Engineer: The target is a clan AA aspartic protease from the TACK group.

Target sequence: MVLKLRVKIERIDRSLFVETVGLANSGFIGVEPEILIPARLAQELKLHEVREPEAHTKITGDGREVTLMKYRNSVNVYVLTEDRVEGPILCSALVSPRARYILLNDKLLGKLKVVLLDFSSGTWCFRDELGRRERRSL

Starting minibinder: GQEELERFDKTFADFVKKFESFVKSEAFAKISYSTLDGGGADDEKDGYTAENKLAHFEHYFEQNKALFKQARADLLARIAAQ

In silico complex, binder last:
């Protein structure tokens, strides 16, 4: 089960944004907040207008290296719910030509205060809601 | 106060128990895909080994445990300030 969250991805100058669905607990791990996005979304947000892309190498789950384009600290990310918005969190955008899904890495989820309670059902909460409230995956 | 701490500790115990059940489940066993590229569902070359798959989910479990511990410390501080 993968946790699905409604997110807002906003370019750092706040002039362009999208609202969409992001996936958590995908094995996407980094040293800083990162969001993996499809190439179509990077083009829609025109990230090249605010940052120079950099080549960035990641190791996949099977040990292979993958080179992705990275727009360092190019977006603000929010988690959107019916009653609450968390963010903005300044985040680097990684772009994969093969990506169909938006992935939130471990550092980004931590800063958004997202705590996964049940991997099977996708039950989660914000950190300050522990013991008080449970939320469901989209 | 103390009722809130008890609910918090029960939530943590449930979290641990649910993770232990998840990694033994058929659903976990059927997970065969790396998500780093964001979508190659049928790409067998990106599949998990048993070691790699468990290690990835254990990373998220440990991260969430750390968040539970931090939240517990915050809760205790709030209770003490009352």
């Amino acid at each position: 089960m993968v946790l699905k969250l409604r997110v807002k991805i906003e370019r750092i100058d706040r002039s362009l944004f999208v609202e969409t669905v992001g996936l958590a607990n995908s094995g996407f791990i980094g040293v800083e907040p990162e969001i993996l996005i499809p190439a179509r979304l990077a083009q829609e947000l025109k990230l090249h207008e605010v940052r120079e892309p950099e080549a960035h190498t990641k190791i996949t789950g099977d040990g292979r290296e993958v080179t992705l384009m990275k727009y360092r600290n190019s977006v603000n990310v929010y988690v959107l719910t019916e009653d609450r918005v968390e963010g903005p969190i300044l985040c680097s955008a990684l772009v994969s030509p093969r990506a169909r899904y938006i992935l939130l890495n471990d550092k980004l989820l931590g800063k958004l205060k997202v705590v996964l309670l049940d991997f099977s059902s996708g039950t989660w909460c914000f950190r300050d809601e522990l013991g008080r409230r449970e939320r469901r995956s989209l | 106060g103390q009722e809130e701490l008890e609910r918090f500790d029960k939530t943590f115990a449930d979290f641990v128990k649910k993770f232990e059940s998840f990694v033994k489940s058929e659903a976990f066993a059927k997970i065969s895909y790396s998500t780093l590229d964001g979508g190659g569902a049928d790409d067998e070359k990106d599949g998990y080994t048993a070691e790699n798959k468990l290690a990835h989910f254990e990373h998220y479990f440990e991260q969430n445990k750390a968040l539970f511990k931090q939240a517990r410390a915050d809760l205790l501080a709030r209770i003490a300030a009352q």

Every structure and change in binding discussed here is computed rather than measured.

The first mutant carries H59→N and N64→L in binder helix 3. H59 touches target I29 and hydrogen-bonds to D106, while N64 lies against target V115 and L116 and bonds to the L116 backbone. How does recognition change?

Analyst: Predicted recognition worsens sharply, so the starting design remains our baseline. The mutant cannot be placed reliably on the target, leaving its contacts unknown. Leucine has no side-chain hydrogen-bonding group, and asparagine may not reach as histidine does, so either could be responsible.

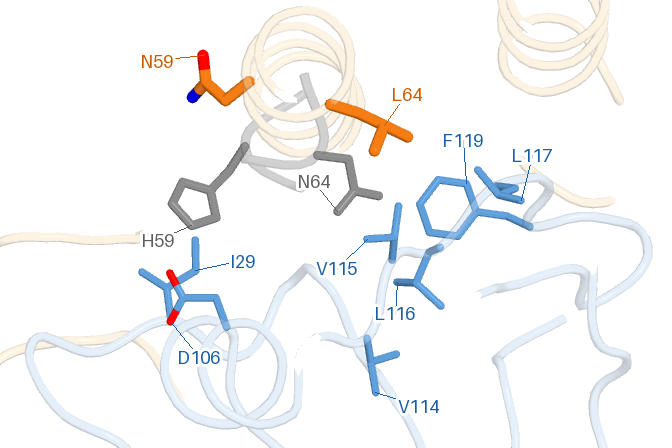
H59→N and N64→L near target I29, D106, V115 and L116, with old side chains gray, new ones orange and target residues blue. Each close-up shows one of several predicted models, with close polar atoms joined by dashes; the discussion ignores those that don't recur across predictions.

Engineer: Are D37→W and H56→I likely to strengthen binding? Binder loop residue D37 forms a salt bridge with target R98, and H56 in helix 3 grazes target G27 and G61.

Analyst: Yes, the predicted gain is large, and this becomes the baseline. W37 nestles against target G27, F28, L36, T60 and L103. I56 rests on target G27, which also gains a backbone hydrogen bond with binder L36. Burying nonpolar surface probably outweighs the lost salt bridge, though neither substitution can be credited alone.

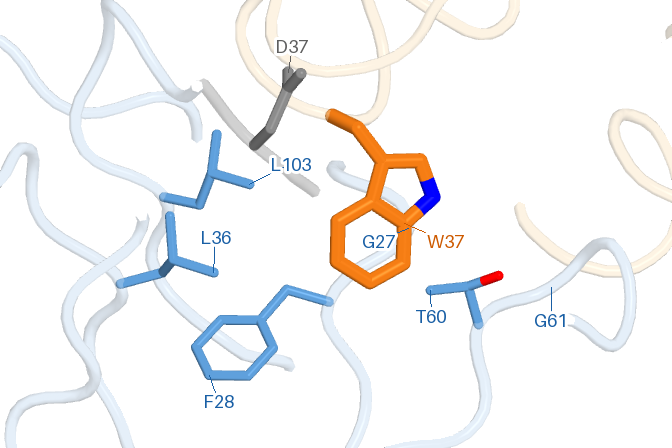
D37→W among target G27, F28, L36, T60 and L103, with the old binder laid onto the new pose.

Engineer: Next are E4→D and F22→L in helix 1. E4 brushes target R132, and F22 covers target F119 and S120. Gain, loss or neutral?

Analyst: A large predicted loss. D4 has no lasting contact, and L22 keeps F119 but loses S120. The smaller leucine may cover this patch less well than an aromatic ring, although D4 could contribute. A new salt bridge from binder K18 to target D118 does not compensate.

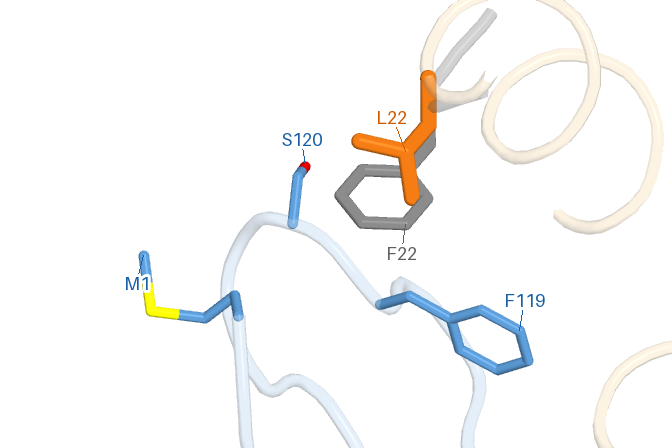
F22→L beside target M1, F119 and S120.

Engineer: Do L67→F and F68→Y in helix 3 weaken or strengthen the grip? L67 touches target V115 and R127, and F68 touches target V115, L117 and L130.

Analyst: They weaken the predicted grip. F67 keeps both partners, but Y68 loses V115, and target R127 loses its contact with binder A71 and its salt bridge with binder D74. The bulkier ring at 67 may crowd the site, or tyrosine's hydroxyl may suit the nonpolar patch poorly.

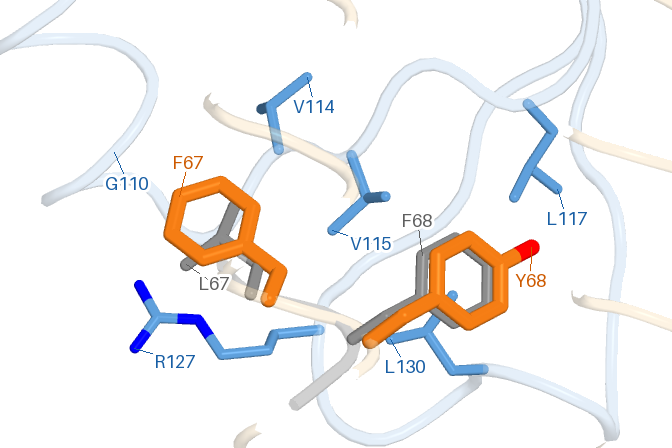
L67→F and F68→Y against target V115, L117, R127 and L130.

Engineer: Is the mutant with T35→F and I56→H a better binder than the baseline? T35, in the loop, skims target V2, and I56 rests on target G27.

Analyst: No, it is predicted to be much poorer. F35 reaches target V2 and L23, while H56 touches target G27 and I29 and bonds to the G27 backbone. However, binder L36 loses its backbone bond, and W37 leaves target G27 and F28. The new contacts seem to come at the expense of the loop's seating.

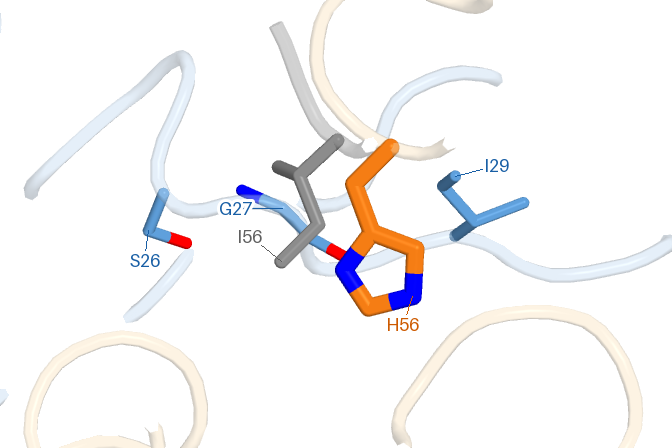
I56→H beside target S26, G27 and I29.

Engineer: Binder loop residue S34 has no stable contact with the target. Should S34→P be considered a downgrade?

Analyst: Yes, a predicted downgrade. P34 meets target Y101, but target G27 again loses its bond to binder L36 and its contact with W37. Proline restricts the backbone, and with these neighbours it may hold the loop in a less suitable shape.

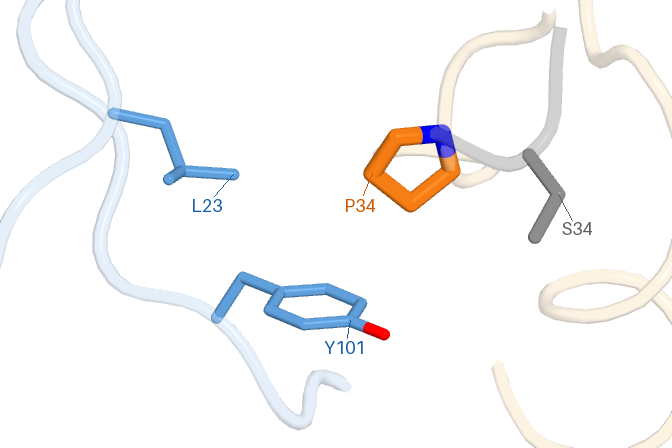
S34→P near target L23 and Y101.

Engineer: How does N64→H alter recognition? The asparagine lies against target V115 and L116 and bonds to the L116 backbone.

Analyst: Modelled recognition worsens. Histidine keeps those interactions, but along the same helix Q63, F68 and A71 lose packing against target D106, L117 and R127, respectively. The larger ring may nudge the helix out of its close fit.

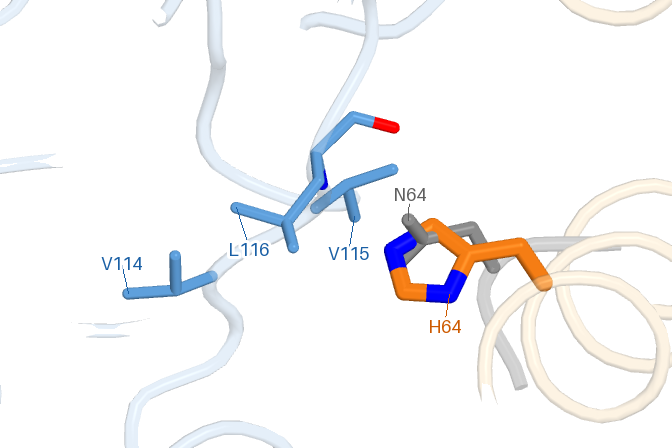
N64→H against target V114, V115 and L116.

Engineer: Are the loop substitutions W37→A and D46→Q likely to strengthen binding? W37 fills the patch around target F28 and L103, and D46 forms a salt bridge with target R64.

Analyst: No, they are expected to weaken it. A37 only grazes F28, Q46 only grazes target I59, and the binder shifts, with I56 leaving target G27. Losing the large ring, the charge pair or both plausibly explains it.

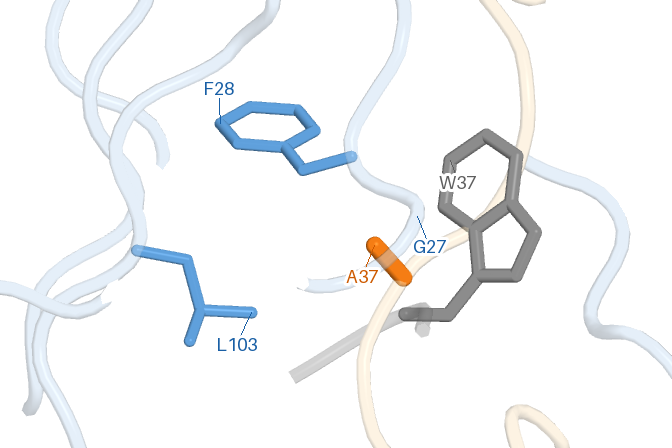
W37→A near target G27, F28 and L103, with the old binder superimposed on the new pose.

Engineer: Label W37→D with Y60→F as gain, loss or neutral. W37 occupies that same patch. Y60, in helix 3, touches target N25, S26, D106, L109 and F119 and bonds to the S26 backbone.

Analyst: A large computed loss. D37 merely brushes target R98 and A99. F60 keeps N25, D106 and F119 but loses S26 and L109. Without a hydroxyl it cannot make tyrosine's hydrogen bond, which may matter alongside the lost tryptophan packing.

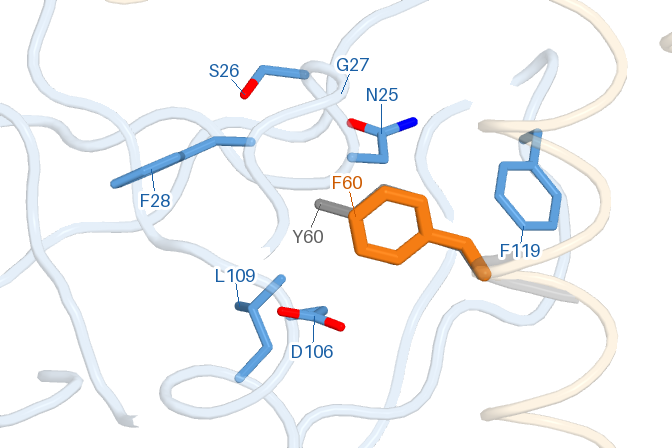
Y60→F among target N25, S26, D106, L109 and F119.

Engineer: Now Y60→F comes with E4→R. The tyrosine starts with those same contacts, and E4 is just within reach of target R132. Is the grip weaker or stronger?

Analyst: Much weaker, by prediction. F60 again loses S26 and L109, and R4 sits against R132, bringing two positive charges together. Two large losses sharing Y60→F suggest that the hydroxyl matters, though neither isolates it and repulsion may add to this one.

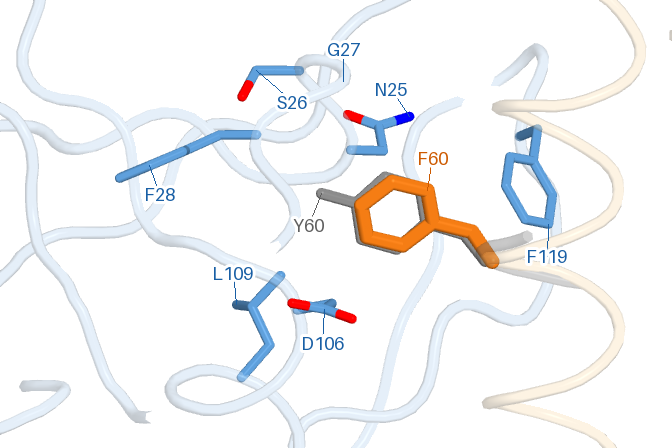
Y60→F beside target N25, S26, G27, F28 and D106.

Engineer: Does L67→M make a better binder than the baseline? The leucine contacts target V115 and R127.

Analyst: Yes, it is predicted to bind better and becomes the baseline. M67 keeps both partners and adds target K113 and V114, although some contacts elsewhere go, including the salt bridge from binder D74 to target R127. Its flexible, unbranched chain probably follows this surface better than leucine or phenylalanine can.

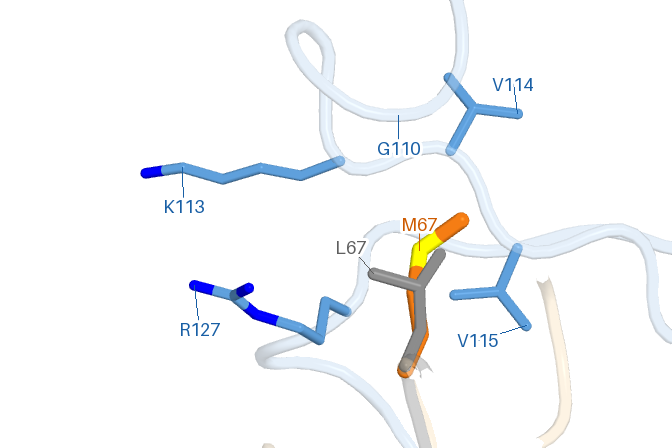
L67→M against target K113, V114, V115 and R127.

Engineer: How do K18→S and A71→L alter recognition? K18 in helix 1 leans on target D118, and A71 in helix 3 lightly touches target R127 and L130.

Analyst: Predicted recognition worsens greatly. S18 keeps D118 and bonds to the backbone of target F119, and L71 settles against R127 and L130. Contacts elsewhere are both gained and lost, so they offer no clear explanation. Removing a positive charge beside D118, or crowding at 71, might be the cost.

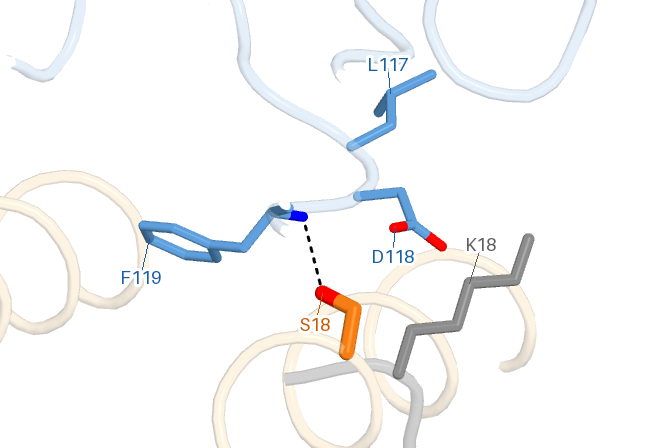
K18→S near target L117, D118 and F119.

Engineer: Are Y33→L and S34→P likely to strengthen binding? In the binder loop, Y33 skims target T60 and G61, and S34 has no steady partner.

Analyst: Yes, stronger binding is predicted, and both join the baseline. The pose shifts: L33 only grazes target V2 and N25, but P34 tucks against target V2, L23, S26, Y101 and L103. The backbone of binder T35 bonds to Y101, while W37 leaves target G27 and F28 for T60, R64 and V66. Proline alone was unfavorable on the earlier baseline, so its value seems to depend on context, perhaps on a smaller neighbour at 33.

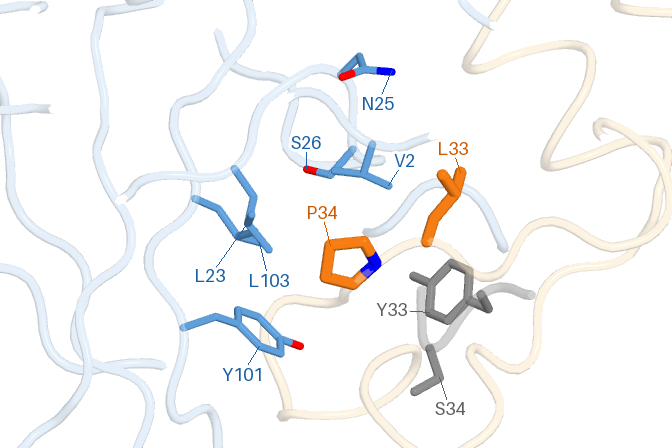
Y33→L and S34→P among target V2, L23, S26, Y101 and L103, with the old binder laid onto the new pose.

Engineer: Is T35→S with W37→D a gain, a loss or neutral? T35 has that backbone bond to target Y101, and W37 now lies on target T60, R64 and V66.

Analyst: Neutral in the predictions, so the baseline stays. S35 keeps the bond, which needs no particular side chain. D37 gives up the ring's packing but makes a backbone hydrogen bond to target R98. Tryptophan appears less important in this pose, possibly because P34 now anchors the loop.

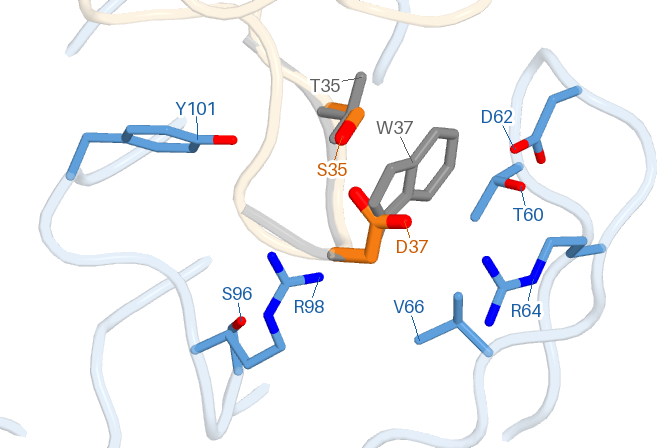
T35→S and W37→D near target T60, R64, V66, R98 and Y101.

Engineer: Do F22→V and W37→F loosen or tighten the grip? F22 covers target F119 and S120, and W37 still lies on target T60, R64 and V66.

Analyst: They loosen the modelled grip. F37 retains tryptophan's partners, whereas V22 keeps S120 but loses F119. That points toward position 22, where leucine also covered less, though both replacements came with another substitution.

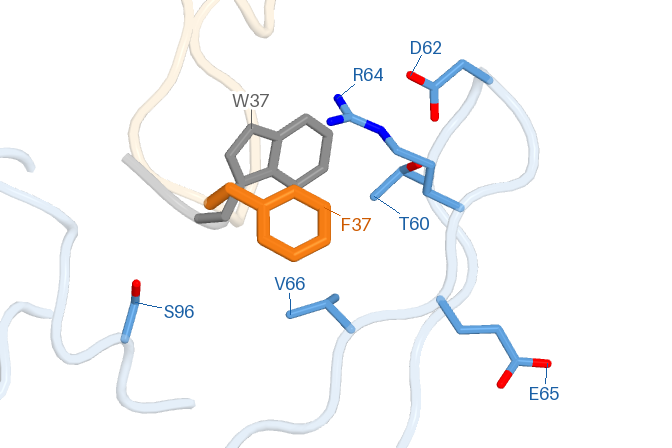
W37→F against target T60, R64 and V66.

Engineer: Is R7→Q in helix 1 a downgrade? The arginine makes only glancing contact with target G131.

Analyst: No, it is predicted to be a lateral move, and the baseline keeps R7. Glutamine touches G131 just as lightly, so this position probably contributes little.

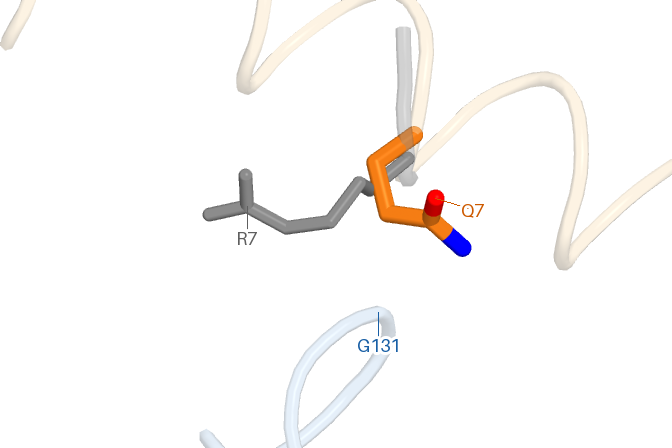
R7→Q beside target G131.

Engineer: Which design comes out best overall?

Analyst: The one carrying Y33→L, S34→P, D37→W, H56→I and L67→M. It is predicted to bind far better than the start, with a confidently modelled interface.

Its sequence: GQEELERFDKTFADFVKKFESFVKSEAFAKISLPTLWGGGADDEKDGYTAENKLAIFEHYFEQNKAMFKQARADLLARIAAQ

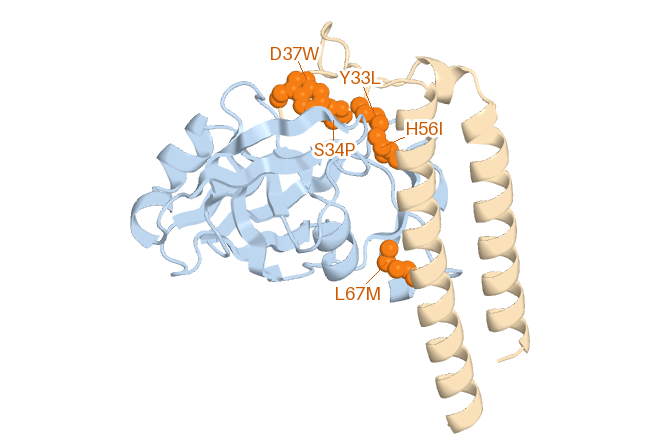
The whole final complex, with the target pale blue, the binder pale orange and side chains that differ from the start as orange spheres.

Engineer: What does this target want from a binder?

Analyst: The predictions favor close nonpolar packing combined with hydrogen bonds to the target's backbone. In binder helix 3, that means isoleucine at 56 over target G27, histidine at 59 bonding to target D106, tyrosine at 60 bonding to target S26 and F28, and a compact asparagine at 64 bonding to target L116. Flexible methionine suits 67, and phenylalanine at 68 covers target L117 and L130.

In helix 1, they favor an aromatic ring at 22 against target F119 and S120, and lysine at 18 beside target D118. In the loop, they favor leucine at 33 together with proline at 34, after which tryptophan at 37 appears replaceable.

They disfavor histidine at 64 and proline at 34 introduced alone. Less certainly, because the evidence comes from paired substitutions, they argue against shrinking 22, removing the hydroxyl at 60, adding bulk at 68 or 71, and placing a positive charge next to target R132.